The target is a bacterial P-II family nitrogen regulator: MKLLVFILNKEEHLEEILEAFLELNIKGATILDSVGMGSILARDIPIFAGFKNLLQGSRTANKTILTVLPDRLVESAVKAVEQIVGSLEDPGNGLMFVLDIEKVFGLSKAF

The starting design is a 72-residue minibinder: DEERREFRREFLREAFKIMKEAREKYGPGVIVHINFFDDFDDDGDEIEVAEVIIIKDNKIIAFYRASAVLKR

This is the structural model for those sequences.
Amino acid sequence: MKLLVFILNKEEHLEEILEAFLELNIKGATILDSVGMGSILARDIPIFAGFKNLLQGSRTANKTILTVLPDRLVESAVKAVEQIVGSLEDPGNGLMFVLDIEKVFGLSKAF
Amino acid sequence: DEERREFRREFLREAFKIMKEAREKYGPGVIVHINFFDDFDDDGDEIEVAEVIIIKDNKIIAFYRASAVLKR
Repeated sequence: MKLLVFILNKEEHLEEILEAFLELNIKGATILDSVGMGSILARDIPIFAGFKNLLQGSRTANKTILTVLPDRLVESAVKAVEQIVGSLEDPGNGLMFVLDIEKVFGLSKAF
Repeated sequence: DEERREFRREFLREAFKIMKEAREKYGPGVIVHINFFDDFDDDGDEIEVAEVIIIKDNKIIAFYRASAVLKR
């Protein structure tokens, strides 16, 4: 089992990504509101505004998608995401990483 | 099958509306869980259950559940 983590910069793609995961029989996901350091630094901040509005979550355009999947589906999931958001080699399309899971508890009949 | 795919698409569309409403009402900083699983109804028919749960500050602020019969 693997944990796929995708940091999605353009939230308009979220529904399409979840649809693609379901087509691959990836039956569950957790979605978190998130802010990356790069999105904070790229924001136009007026000289006098300071950082208050930045820290109040006005920069929650990023979503972090967490899903547990079998090893055999990882490449298909990556390809499906890249078809939707574009190549992950391009800096604006998001960040994905995949982790080994030593043990899983509480997974339903998904696999 | 096509009925299962249509159920999943319709559920996601509704879940996404609920997510947008929760964001507008409660602001950012939510956790969203979306899950699909197989079960049986009271008549013993196989169903697919879909759930969306939205959490903020350790409280459930939205919940939606639907099901469809798998072989009908």

The site includes a helical stretch of the target, Leu14 to Glu23, and the loop and strand running on to Asp33. The binder lays its first helix against the former and pairs its first strand with the latter. All structures and changes in binding here are computed, not measured. Every edit is to the binder and is judged against the running best, initially the starting design.

## Mutant 1

How does p.Arg8Tyr/p.Phe36Leu rate as a modification?

Result: Very harmful, the prediction says. Both new side chains still touch target Leu22, and Tyr8 removes a like-charge approach to target Lys27. However, the binder's helix loses packing against target Leu14 and Leu18, which may contribute.

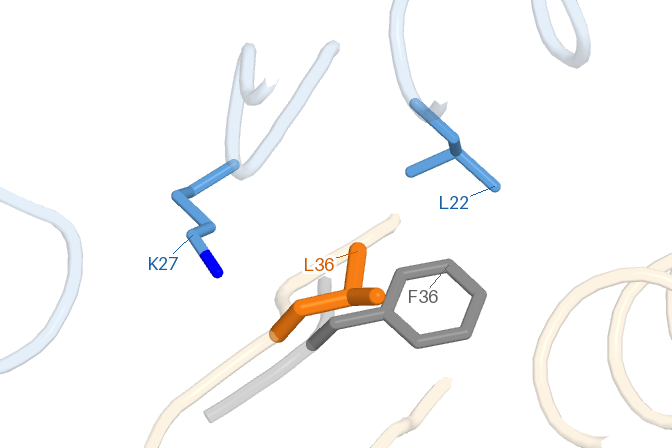
p.Phe36Leu beside target Leu22 and Lys27, with the old side chain gray, the new one orange and target residues blue. Dashes in these pictures mark polar contacts in a single prediction; the text follows the consensus of the predictions, so the two can differ.

## Mutant 2

In which direction does p.Phe16Gly/p.Phe36Asn push predicted binding?

Result: Sharply downward. Asn36 keeps its predecessor's contacts, but Gly16 has no side chain to cover target Leu14 and Glu15. That lost helix packing is a plausible cause.

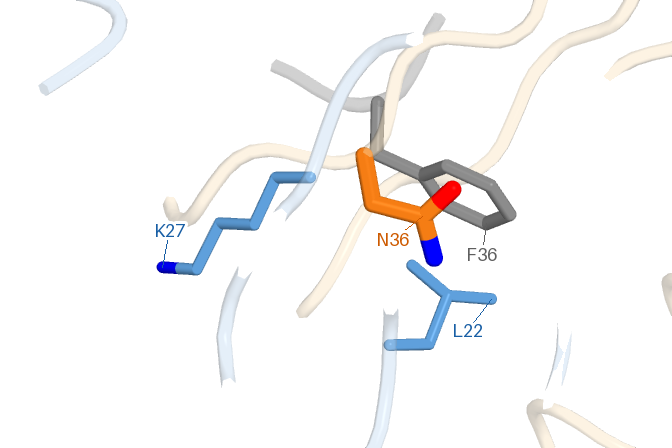
p.Phe36Asn with target Leu22 and Lys27.

## Mutant 3

Is predicted binding increased, decreased or unchanged by p.Phe16Tyr/p.Ile31Val?

Result: Decreased. Val31 still packs against target Leu32, while Tyr16 keeps target Leu14 but loses Glu15. The added hydroxyl may fit poorly, though neither edit is tested alone.

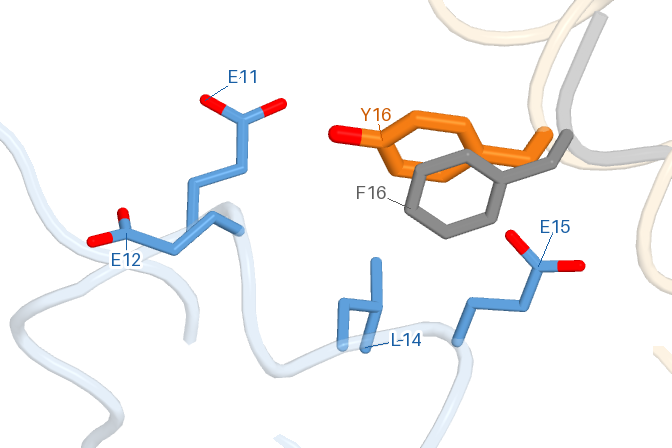
p.Phe16Tyr near target Leu14 and Glu15.

## Mutant 4

What does p.Leu12Gly/p.Val30Asn/p.Ile31Trp do to binding?

Result: It greatly impairs predicted binding. The complex is too uncertain for new contacts to be read. Glycine removes the side chain that lay on target Leu18 and Glu19, and tryptophan might crowd target Leu32.

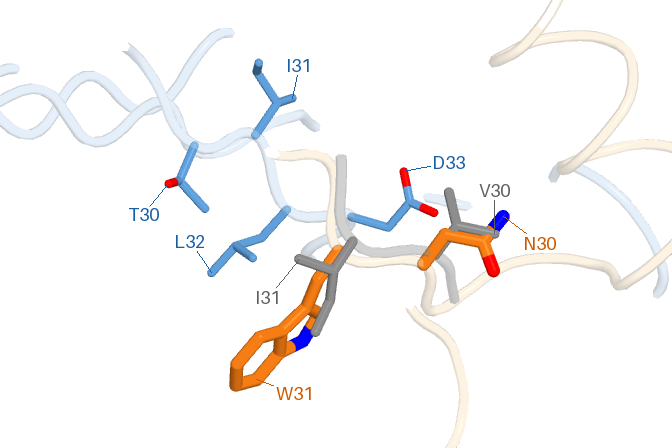
p.Val30Asn/p.Ile31Trp alongside target Thr30 to Asp33.

## Mutant 5

What's the verdict on p.Arg13Asn/p.Arg23His/p.Ile34Tyr?

Result: Unfavorable, with weaker binding expected. Asn13 is peripheral, and His23 trades a salt bridge to target Asp33 for hydrogen bonds to target Asp33 and Lys63. Tyr34 adds contact with target Leu18, Gly28 and Ala29, but its bulk may strain the strand pairing.

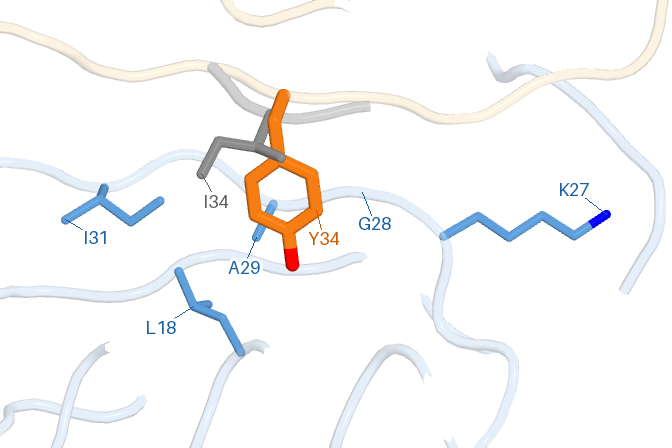
p.Ile34Tyr among target Leu18, Gly28, Ala29 and Ile31.

## Mutant 6

Would p.Arg8Lys/p.Phe16Asp be a step backward?

Result: Yes, predicted binding worsens greatly. Lys8 still rests on target Leu22. Asp16 gives up packing on target Leu14 and puts a negative charge beside target Glu15, a likely source of repulsion.

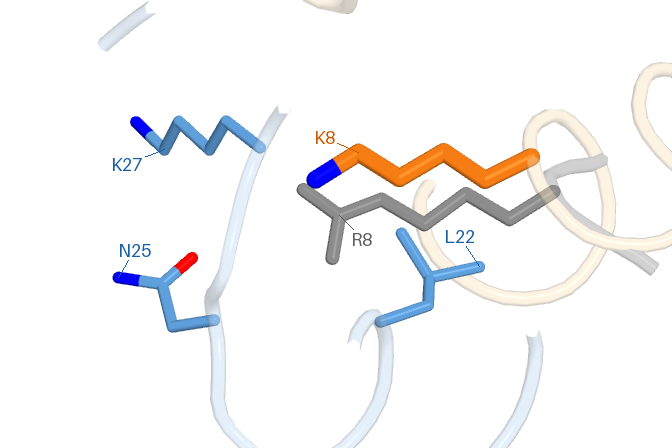
p.Arg8Lys with target Leu22, Asn25 and Lys27.

## Mutant 7

How would you rate p.Gly29Ala/p.Phe36Thr?

Result: Neutral, as modelled. Ala29 preserves the loop's backbone hydrogen bond to target Asp33. Thr36 stops packing on target Leu22 but keeps its backbone pairing with target Lys27 and adds a hydrogen bond to that backbone, perhaps compensating.

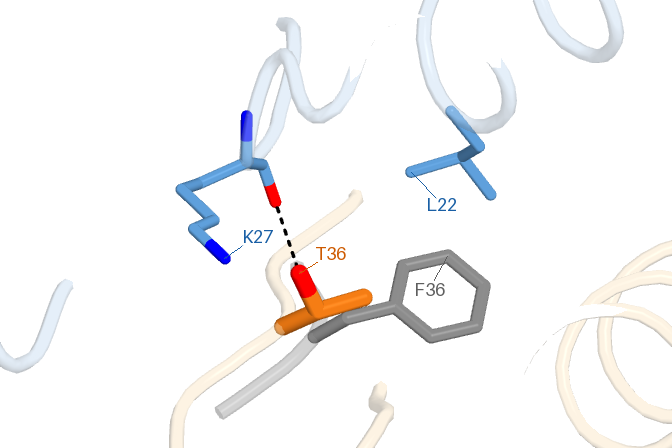
p.Phe36Thr beside target Leu22 and Lys27.

## Mutant 8

Which way does p.Arg5Tyr/p.Phe36Met push predicted binding?

Result: Nowhere; it stays about level. Tyr5 replaces the salt bridge to target Glu23 with a hydrogen bond and packs against target Leu22 and Glu23, apparently a fair exchange. Met36 reproduces the phenylalanine's contacts.

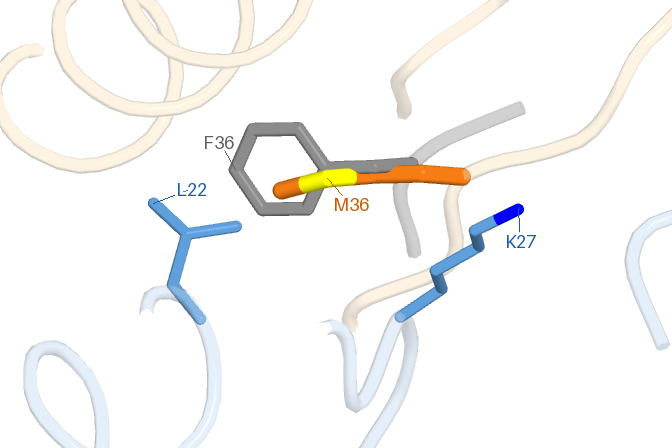
p.Phe36Met with target Leu22 and Lys27.

## Mutant 9

How would you classify the effect of p.Arg5His/p.His33Tyr/p.Ile34Val on predicted binding?

Result: Decreased. His5 loses the salt bridge to target Glu23, Tyr33 loses the hydrogen bond to target Thr30, and the shorter Val34 no longer packs on target Ile31. Any of these could matter.

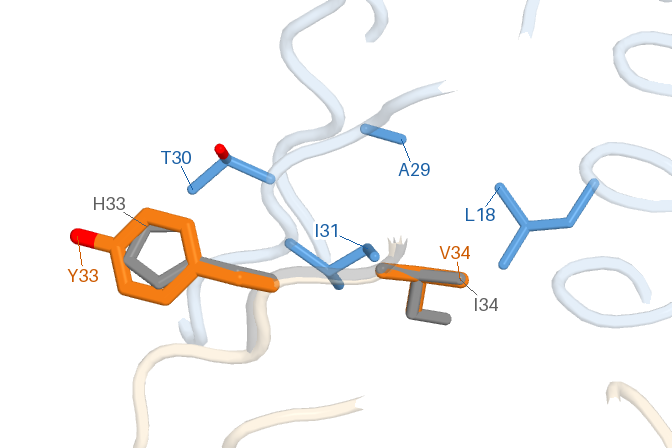
p.His33Tyr/p.Ile34Val near target Leu18, Ala29, Thr30 and Ile31.

## Mutant 10

What does p.Val30Leu/p.Ile31Thr/p.Val32Thr do to binding?

Result: It enhances predicted binding and becomes the running best. Leu30 gains a backbone-to-backbone hydrogen bond with target Asp33, while Thr31 and Thr32 keep the contacts with target Leu32 and Ile31, respectively. Threonine's branched side chain suits a strand, and the extended pairing may explain the gain, though the edits share the credit.

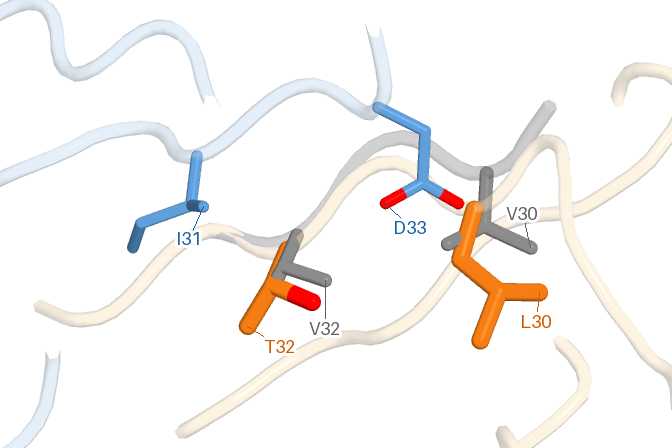
p.Val30Leu/p.Val32Thr with target Ile31 and Asp33.

## Mutant 11

What's the binding verdict on p.Arg9Lys/p.Phe16Met?

Result: Favorable, with stronger binding predicted, so both edits join the running best. Lys9 only grazes the target. Phe16 had shifted onto target Glu15, Leu18 and Glu19, whereas Met16 packs on target Leu14 and Glu15. Binder Met19 now reaches target Leu14 and Ile31, suggesting that the flexible methionine lets the helix settle more snugly.

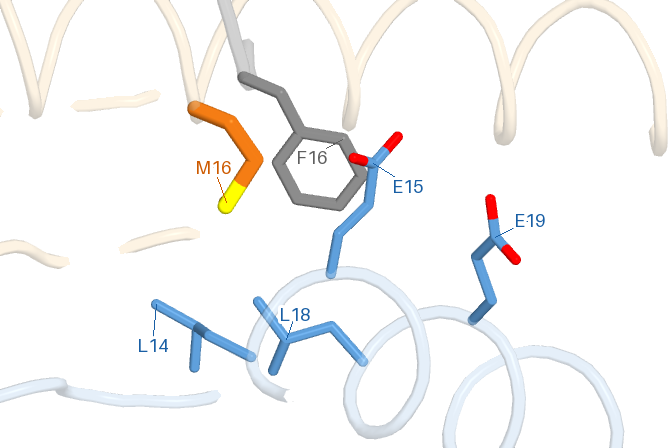
p.Phe16Met facing target Leu14, Glu15, Leu18 and Glu19.

## Mutant 12

Would p.Arg8His/p.Asn35Val set this binder back?

Result: No, the prediction is more like standing still. His8 still packs on target Leu22, losing both a hydrogen bond to its backbone and the like-charge approach to target Lys27; these may cancel. Binder position 35 makes little contact either way.

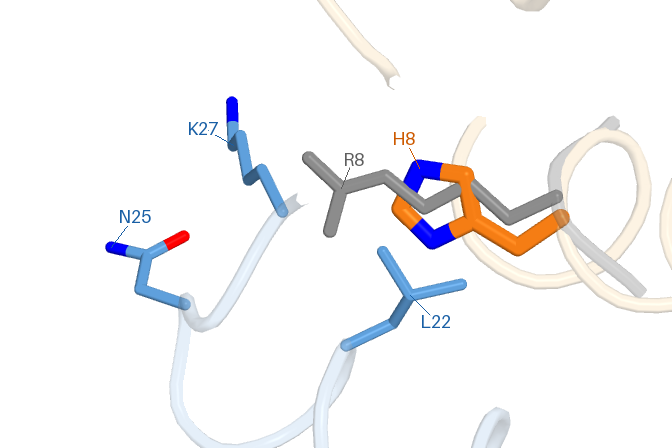
p.Arg8His near target Leu22, Asn25 and Lys27.

## Mutant 13

How does p.Lys25Arg/p.Ile54Val rate?

Result: Neutral, by prediction. Both swaps are conservative, and neither position, one in the binder's first helix and one in its second strand, steadily touches the target.

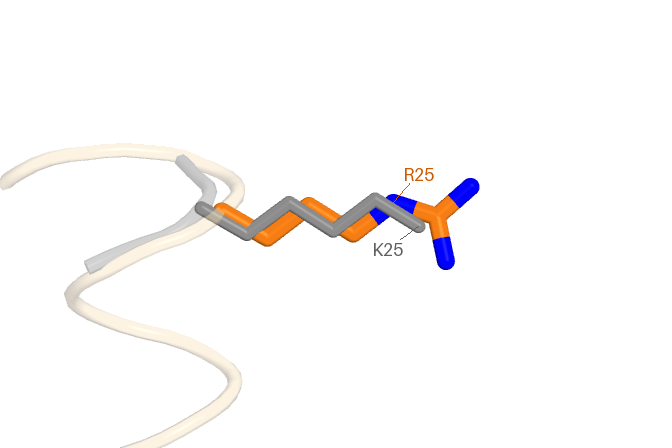
p.Lys25Arg, with no target residue close enough to draw.

## Mutant 14

In which direction does p.Arg5Lys/p.Leu12Ser/p.Arg23Lys move predicted binding?

Result: Steeply downward. Lys5 loses the salt bridge to target Glu23, although Lys23 gains one to target Glu11. Small, polar Ser12 only brushes a surface where leucine covered target Leu18, Glu19 and Leu22. Together with mutant 4, this suggests that position 12 needs hydrophobic bulk.

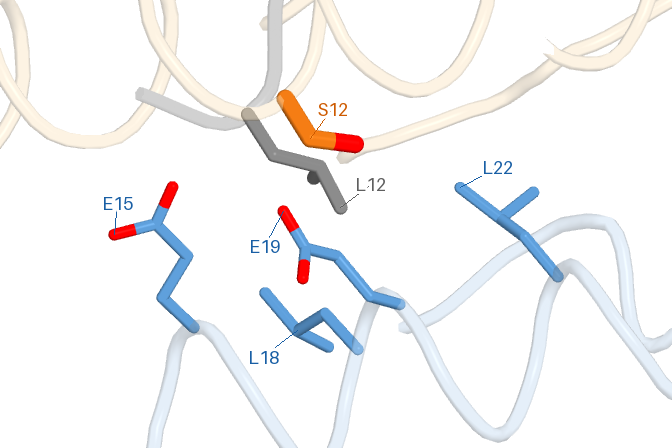
p.Leu12Ser opposite target Glu15, Leu18, Glu19 and Leu22.

## Mutant 15

Does p.Arg23His/p.Pro28Gly/p.Ile61Val increase predicted binding, decrease it or leave it unchanged?

Result: Essentially unchanged. His23 replaces a like-charge approach to target Lys63 with hydrogen bonds to target Lys63 and Asp33, but binder Met19 loses target Ile31, perhaps offsetting this. Gly28 in the loop and Val61 in the third strand make little or no contact.

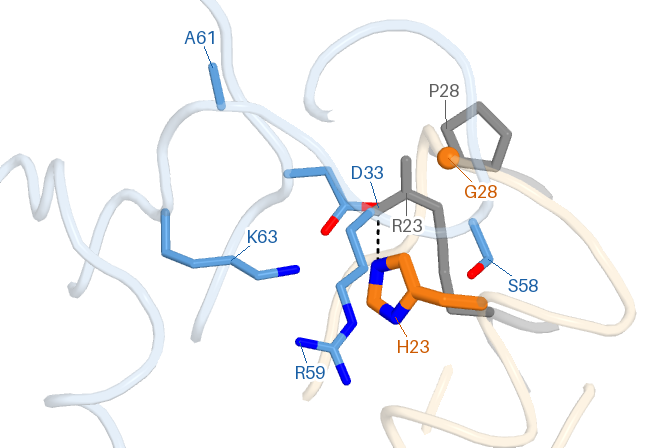
p.Arg23His/p.Pro28Gly near target Asp33 and Lys63.

## Mutant 16

What does p.Arg13Gln/p.Phe36Met do to binding?

Result: It impairs predicted binding. The edited positions keep their contacts, and Met36 was tolerated in mutant 8, so the cause is unclear. Binder Met19 does slip off target Leu14.

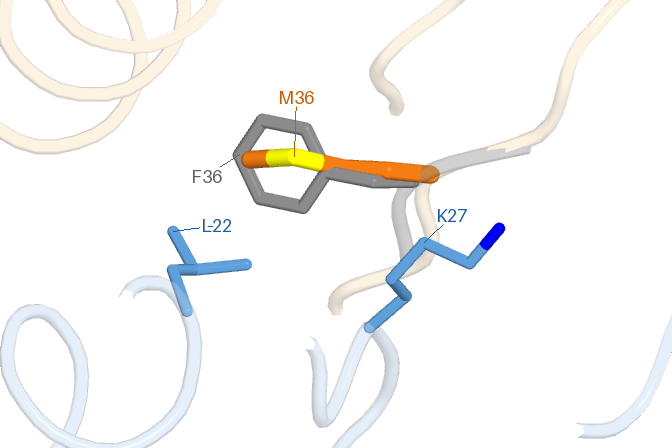
p.Phe36Met beside target Leu22 and Lys27.

## Mutant 17

What's the verdict on p.Arg8Lys/p.Phe36Tyr?

Result: Unfavorable, with weaker binding computed. Lys8 loses the hydrogen bond to the backbone of target Leu22, though so did the tolerated His8. Tyr36 adds packing on target Lys27, and binder Lys9 gains salt bridges to target Glu19 and Glu23. Binder Met19 again leaves target Leu14, which may outweigh these gains.

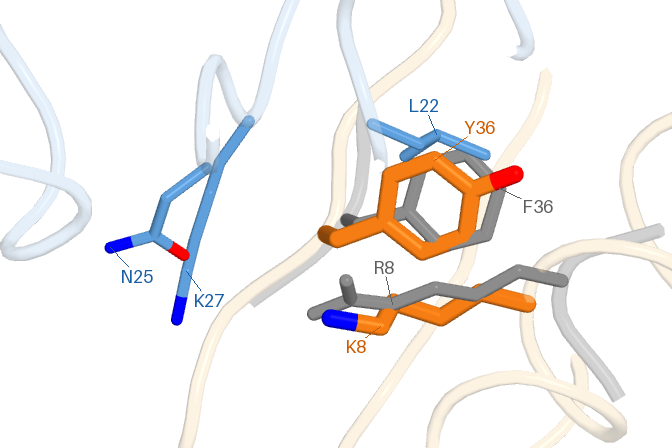
p.Arg8Lys/p.Phe36Tyr with target Leu22, Asn25 and Lys27.

## Mutant 18

Would p.Pro28Lys/p.Ile34Tyr/p.Glu51Val be a step backward?

Result: Yes, predicted binding falls a long way. Lys28 and Val51 have little or no target contact, though they could affect the binder's own fold. Tyr34 touches target Leu18, Gly28, Ala29 and Ile31, as in mutant 5, again hinting that the ring is too large for this space.

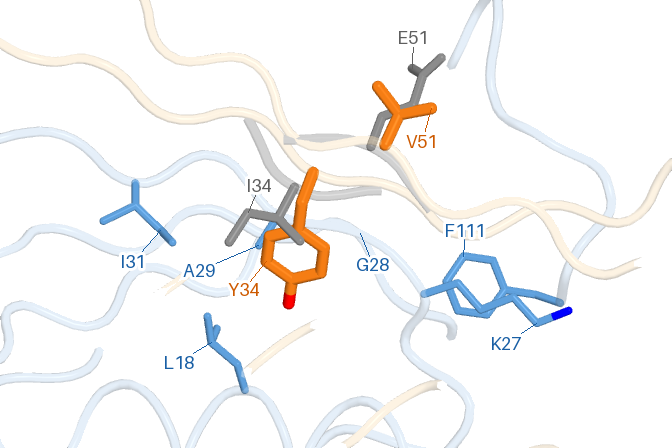
p.Ile34Tyr/p.Glu51Val with target Leu18, Gly28, Ala29, Ile31 and Phe111.

## What the target asks of a binder

The overall best is mutant 11, carrying p.Arg9Lys/p.Phe16Met/p.Val30Leu/p.Ile31Thr/p.Val32Thr. Its interface is modelled with confidence, and it is predicted to bind far better than the starting design.

Its sequence is: DEERREFRKEFLREAMKIMKEAREKYGPGLTTHINFFDDFDDDGDEIEVAEVIIIKDNKIIAFYRASAVLKR

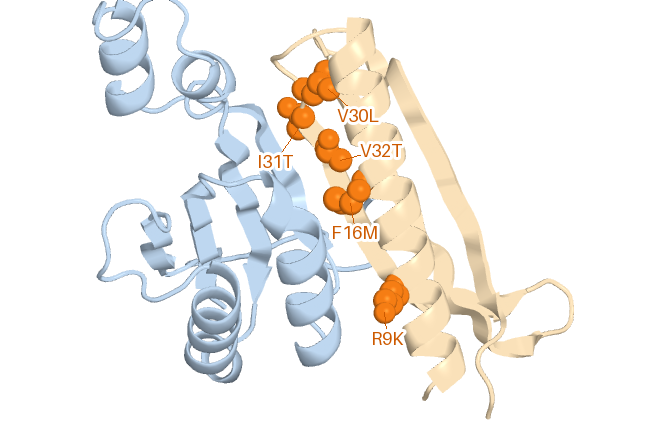
The final complex, with the target pale blue, the binder pale orange and side chains that differ from the start as orange spheres.

The predictions favor a binder whose backbone pairs with the target from Lys27 to Asp33, here through binder positions 30, 32, 34 and 36. Leucine at 30 with threonines at 31 and 32 works as a set. The best design keeps His33 hydrogen-bonded to target Thr30 and the medium-sized Ile34 against target Ile31. Phe36 covers target Leu22, and no replacement gives a better design.

On the binder's helix, the predictions favor hydrophobic side chains: Leu12 over target Leu18 and Leu22, with Met16 and Met19 over target Leu14. At the polar rim, Arg5 pairs with target Glu23 and Arg8 bonds to the backbone of target Leu22, although tyrosine at 5 and histidine at 8 appear tolerable.

The changes to avoid, judging from combined edits, are glycine or serine at binder position 12, glycine, aspartate or tyrosine at 16, and tyrosine or valine at 34. Extra contacts alone do not ensure stronger predicted binding.